The starting design is a 64-residue, three-helix minibinder that rests mainly through its third helix on the RCK N-terminal domain of CASTOR, a probable ion channel from rice.

Target: PERILFCGWRRDMEDMIMVLDAFLAPGSELWMFNDVPEMDRERKLIDGGLDFSRLENITLVHREGNAVIRRHLESLPLESFDSILILADESVEDSAIQADSRSLATLLLIRDIQAKRLPFREAMVSHVTRGSFCEGSWIGEMQQASDKSVIISEILDPRTKNLLSVSKISDYVL

Starting binder: MESPKEIAARYRRILEAILKKIEEMEGTLEELQAIIAEIKSQKLSKKQRHALLLMALIALRQKR

Predicted complex (target, then binder):
Amino acid sequence: PERILFCGWRRDMEDMIMVLDAFLAPGSELWMFNDVPEMDRERKLIDGGLDFSRLENITLVHREGNAVIRRHLESLPLESFDSILILADESVEDSAIQADSRSLATLLLIRDIQAKRLPFREAMVSHVTRGSFCEGSWIGEMQQASDKSVIISEILDPRTKNLLSVSKISDYVL
Amino acid sequence: MESPKEIAARYRRILEAILKKIEEMEGTLEELQAIIAEIKSQKLSKKQRHALLLMALIALRQKR
């Protein structure tokens, strides 16, 4: 079973949910984190044609919060997800600059939180043991932690895509 | 025995091929199911298959 996090809310969420249900192993979870209240989400999905009884493999987990507020993201088990998709939220989709700014902020926050939860602890252990093997202890661990989780961000402006691609903040950006 | 560089190159070729298929598809259910099955069948890591899936989801949504 696999655990996926979606940050943001977009029209056509029901289509993505159905594709995930077809792809993921039985018992997988899709966590949806955004500021749309759960009752509104259920209504929107039903209106879009989603039949909850036809979801065979995934369970939907609803969390409410603002993805550009650090404390809201810290309420999530960010280190436990196999992959994370940051959507261009529908509240800002008409402005590529605003949408990309929010997506970048969310991406940077998630990576910072992940780094503080994993590489700091591993770096401390490596330092104490005097990593005499010259493994590039904390730098290598930071890169390794970043390489272990997939974050895909929906980016609307091509210049933002180029910036993210060169900076290696996200491995896979459209 | 593939090196990390060779694995990354293969991933990029697969990604580009899948994105091109999505760009050219008419949007039928059969085409969608074929894309899903193709991603599932790749000899790639779980992380890379998830990346392909999420990239495909974005591409499908933007095609609409």

On binder helix 3, L53, L54, L57 and I58 cover a hydrophobic patch that includes the target's M16, V19, L20, F23, L85 and I152. Salt bridges flank it, joining binder K46, R61 and R64 to target D82, E154 and D15, respectively. Helix 2 leans on the target's V19 and F23. All structures here are modelled, and every outcome is predicted from them rather than measured.

## Step 1: L57F/R64H

Does L57F/R64H improve binding? No, a regression is predicted. On helix 3, F57 keeps leucine's contacts and also reaches target F6, while H64 at the binder's tail loses the salt bridge to target D15. Crowding or the lost charge pair could be responsible.

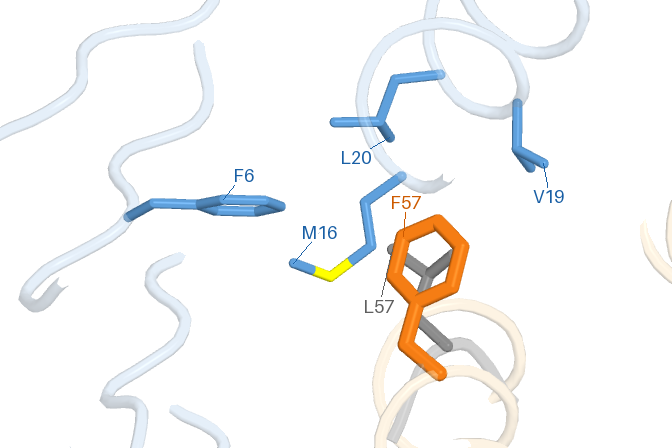
L57F beside target F6, M16, V19 and L20, with the old side chain gray, the new one orange and target residues blue. Dashes in these pictures mark polar contacts in a single prediction; only those that persist from model to model count as bonds in the text.

## Step 2: R61I

Could R61I give the binder a tighter hold? Yes, the modelled hold is tighter, and the substitution is kept. Near the end of helix 3, arginine pairs with target E154 but sits close to the target's positive R10. Isoleucine still packs against R10 and M16, and binder Q62 now hydrogen-bonds to E154. Relief of charge repulsion may help in this setting.

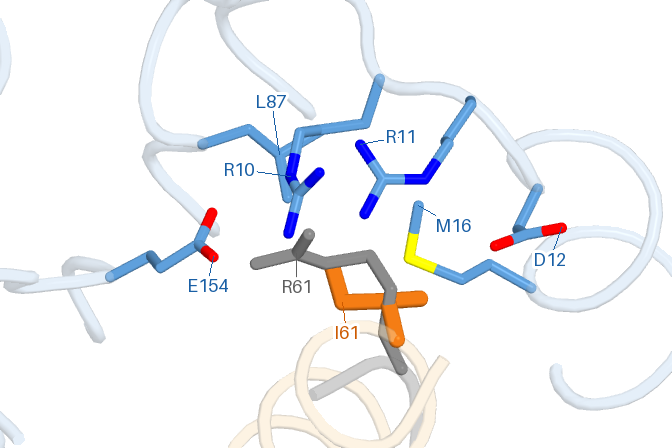
R61I among target R10, M16 and E154.

## Step 3: K47M/Q62D

Does K47M/Q62D give the target a stronger partner than the best design so far? No, it is predicted to be weaker. Early in helix 3, M47 lies along a target loop but cannot make lysine's hydrogen bonds to the backbone of S146 and D147 there. D62 pairs with target R10, yet trades a hydrogen bond to target E154 for a like-charge encounter. Either change could hurt.

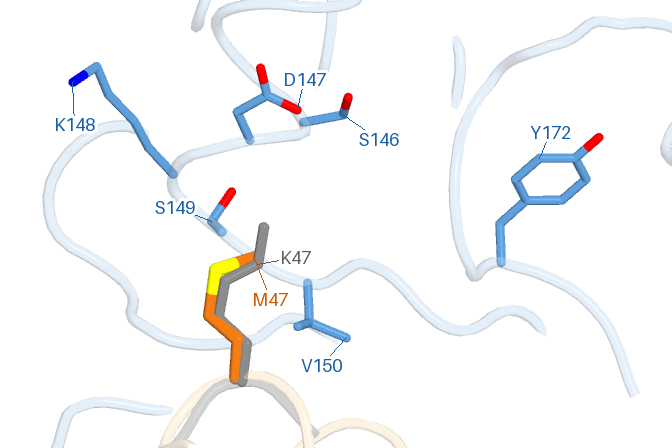
K47M beside target residues S146 to V150.

## Step 4: K46R

What does K46R do to affinity? It leaves predicted affinity about unchanged and is not kept. At the start of helix 3, both side chains touch target E2 and pair with target D82, so either positive residue seems to serve.

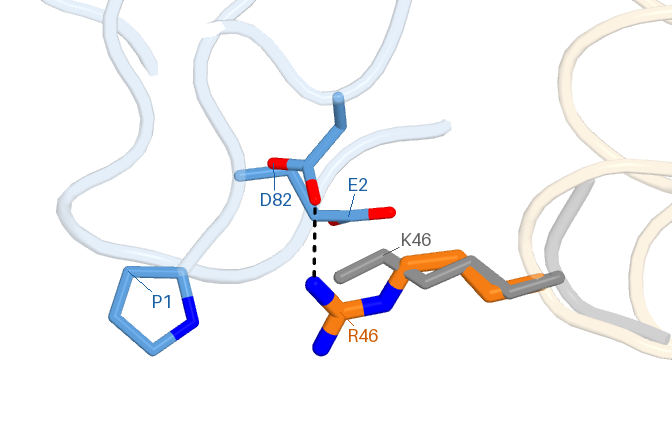
K46R near target P1, E2 and D82.

## Step 5: L53I/R64N

Is L53I/R64N an improvement in binding? No, the prediction is probably a regression. In the hydrophobic patch, I53 keeps target F23 but loses target L20. Neutral N64 gives up salt bridges to target D12 and D15. Both substitutions remove contacts, so neither can be singled out.

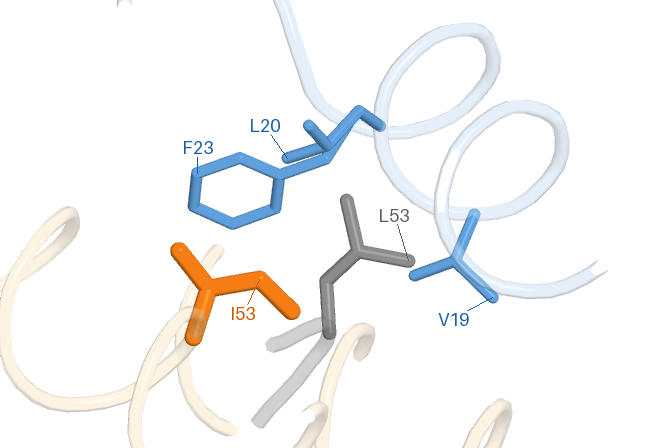
L53I beside target V19, L20 and F23.

## Step 6: Y11N/L15I

Could Y11N/L15I tighten the hold? Yes, a tighter hold is predicted, and both substitutions carry forward. In the best design so far, neither helix 1 position touches the target steadily. Now the pose shifts, N11 hydrogen-bonds to target Q143, and I15 and the binder's L19 rest on target I139. Drawing helix 1 into the interface plausibly explains the pair's gain.

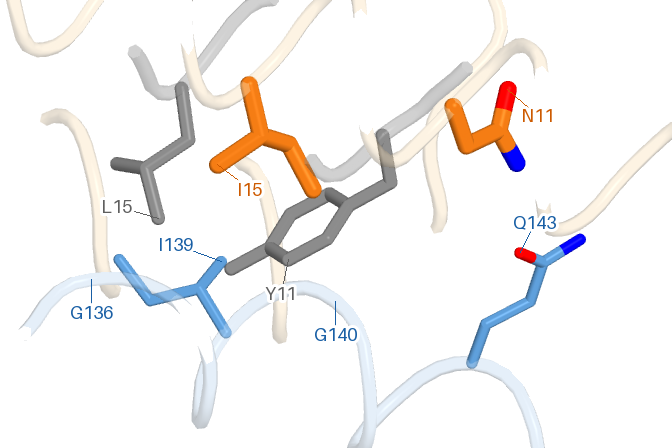
Y11N/L15I near target I139 and Q143, with the old binder laid onto the new pose.

## Step 7: L54F

Does L54F make a stronger partner? No, the computed result is equivalent, so leucine stays. Midway along helix 3, leucine touches target L85 and I152, and the ring adds target I4, F6, S83 and I84. Binder L57 meanwhile loses target L20, which may offset the wider packing.

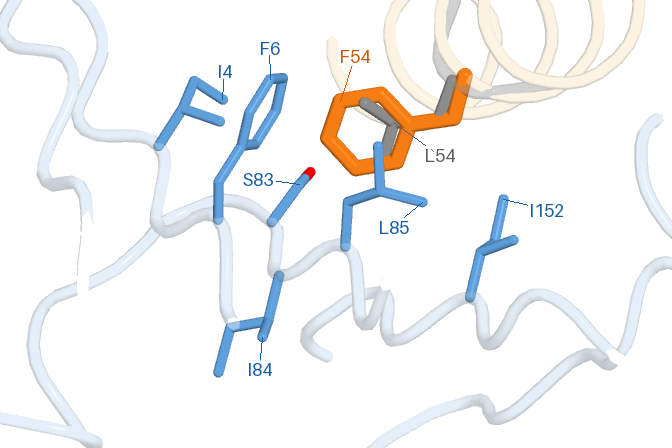
L54F among target I4, F6, L85 and I152.

## Step 8: K46R/I61A

What does K46R/I61A do to affinity? It lowers predicted affinity. R46 keeps the salt bridge to target D82, but the small A61 no longer reaches target M16, and binder R64 loses target D12. Since K46R alone makes little difference earlier, reduced packing at position 61 is the likelier cause.

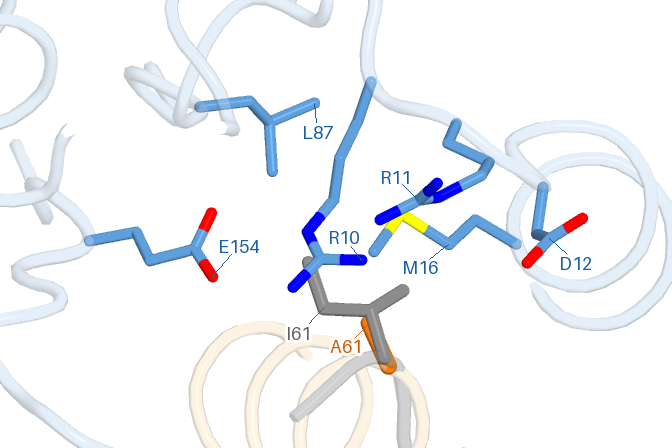
I61A near target R10, D12 and M16.

## Step 9: L54F/L60Y

Does L54F/L60Y improve binding? Yes, an improvement is predicted, making this the best design so far. F54 spreads across the target's strands as before. Late in helix 3, L60 only grazes target D15, whereas Y60 hydrogen-bonds to it and also lies against target D12. Because L54F alone changes little, the tyrosine appears to supply the gain, by itself or together with F54.

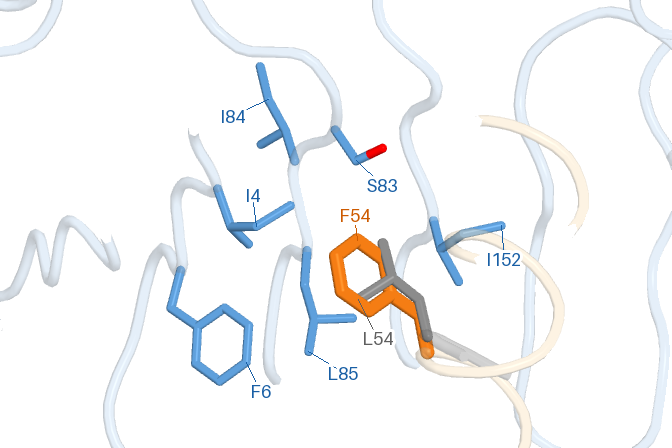
L54F against target I4, F6, S83, I84, L85 and I152.

## Step 10: K46R/R49K

Could K46R/R49K give a tighter hold? No, the modelled hold stays similar, and neither is kept. R46 adds a salt bridge to target E2, while K49, a turn further along, nearly loses arginine's contact with target F23. These effects may be small or may cancel.

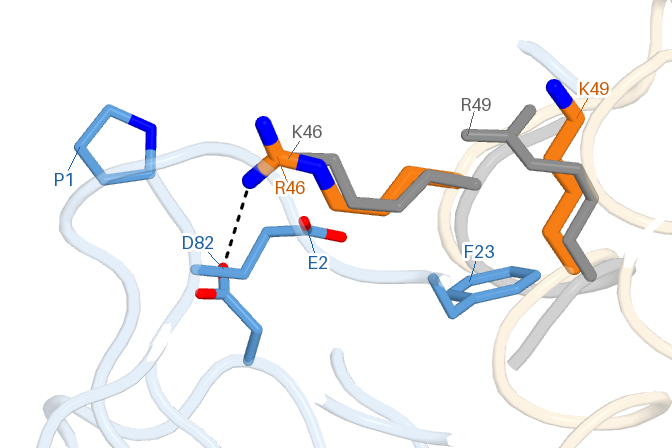
K46R/R49K near target E2, F23 and D82.

## Step 11: Q48W/F54T

Does Q48W/F54T offer the target a stronger partner? No, a weaker one is expected. On helix 3, W48 gains contact with target W138 but loses glutamine's hydrogen bonds to the backbone of target I139 and G140. Small, polar T54 retains only target L85 and I152. Lost hydrogen bonds and poorer hydrophobic cover are both plausible causes.

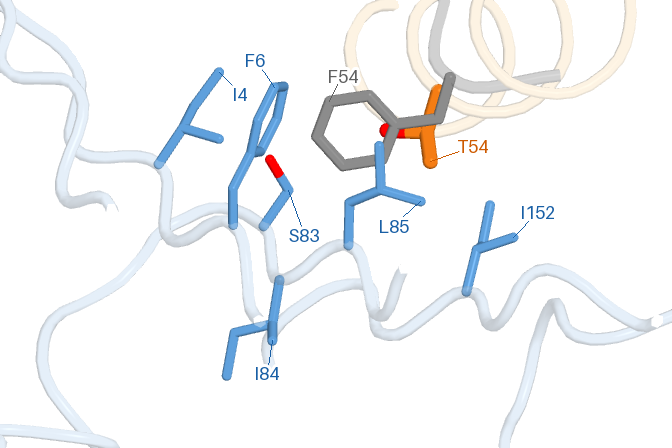
F54T among target I4, F6, L85 and I152.

## Step 12: K47F/L53W

How does K47F/L53W affect affinity? It lowers predicted affinity sharply. F47 touches more of the target loop but forfeits the hydrogen bond to the backbone of target K148. W53 exchanges target L20 for L24, and binder I39 loses target F23. The bulky rings may fit poorly, though their separate effects are unknown.

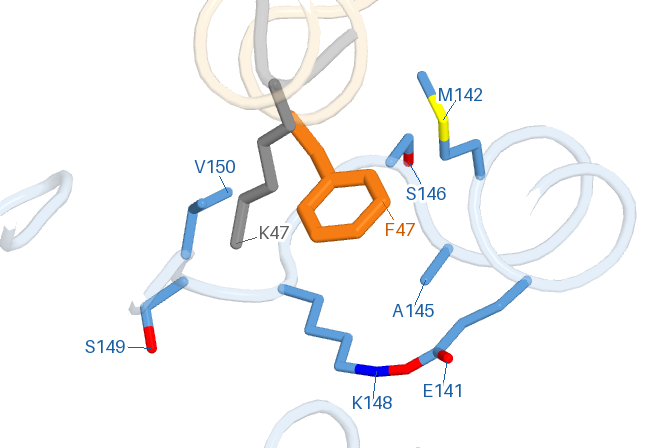
K47F beside target M142, S146, K148 and V150.

## Step 13: I36V/I61R

Does I36V/I61R represent an improvement? No, predicted binding is neither better nor worse, so both isoleucines stay. On helix 2, V36 keeps target V19 and F23. R61 loses target M16 and sits near the target's positive R10 and R11, but pairs with its E93 and E154. Those salt bridges may compensate, suggesting that arginine's cost depends on its surroundings.

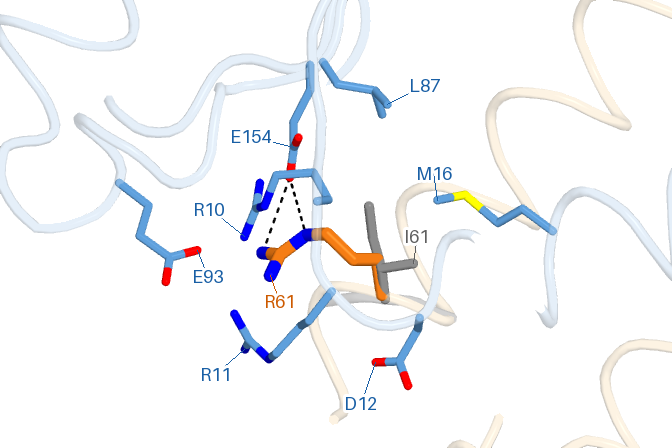
I61R among target R10, R11, E93 and E154.

## Step 14: E23Y/K47R

Could E23Y/K47R tighten the hold? No, the computed hold stays similar, and the pair is dropped. On helix 1, Y23 swaps contact with target R130 for G131, S132 and F133. R47 keeps the hydrogen bond to the backbone of target K148 and adds others to A145 and S149. The contacts do not explain the absence of a gain.

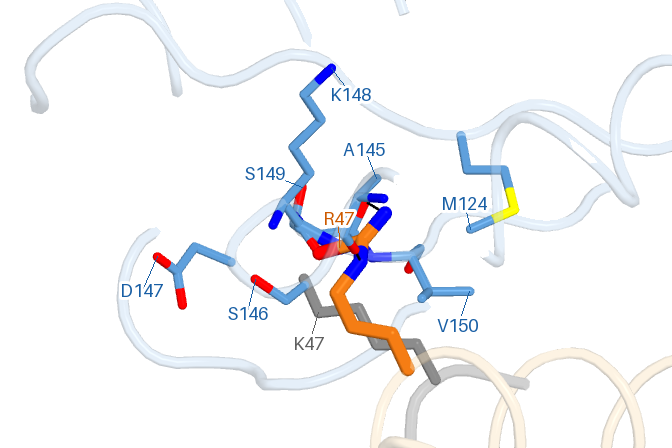
K47R beside target residues A145 to V150.

## Step 15: E16F/Q62K

Does E16F/Q62K make a stronger partner? No, it is predicted to be equivalent and is not kept. On helix 1, E16 only brushes target W138, while F16 rests on target S137. K62 replaces hydrogen bonds to target E154 and I155 with a salt bridge to E154, perhaps offset by repulsion from target R10.

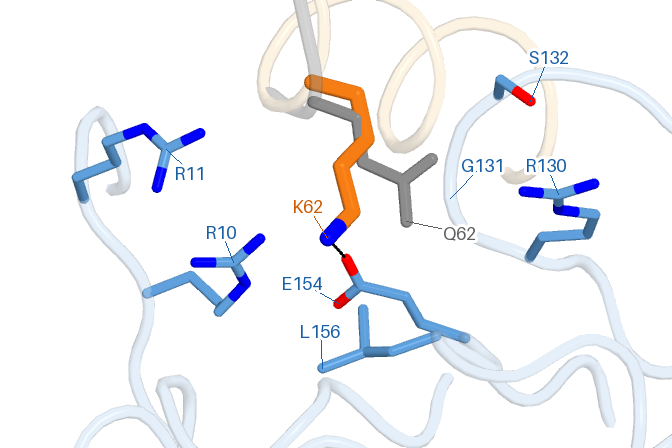
Q62K near target R10, G131 and E154.

## What the target wants

The best design overall carries Y11N/L15I/L54F/L60Y/R61I and is predicted to bind far better than the start, with a confidently modelled interface.

Final binder: MESPKEIAARNRRIIEAILKKIEEMEGTLEELQAIIAEIKSQKLSKKQRHALLFMALIAYIQKR

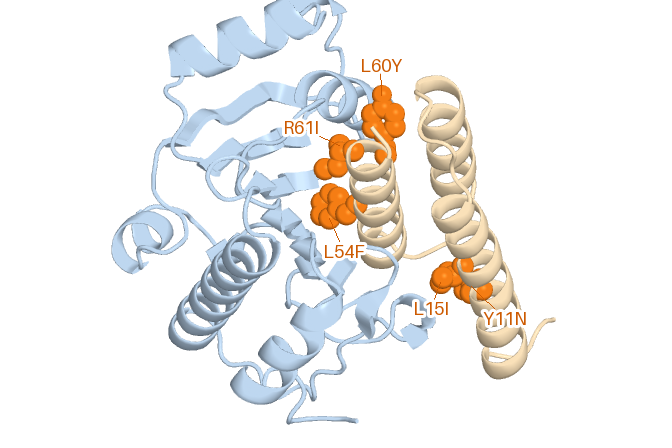
The final complex, with the target pale blue, the binder pale orange and side chains that differ from the start as orange spheres.

The predictions favor a hydrophobic face on binder helix 3: leucine at 53 and 57, leucine or phenylalanine at 54, and isoleucine at 61, where arginine is tolerated in one setting. Helix 2 covers target V19 and F23, and the N11/I15 pair is favored on helix 1.

Around this core, they favor polar groups on the binder: lysine or arginine at 46 and 47, glutamine at 48 for the target backbone, glutamine or lysine at 62 for target E154, and Y60 and R64 by the target's acidic D12 and D15.

They argue against nonpolar residues at 47, extra bulk at 48, 53 or 57, small residues at 54 or 61, an acid at 62, and losing the charge at 64. Each of these cautions comes from paired substitutions, so the blame on any one position remains an inference.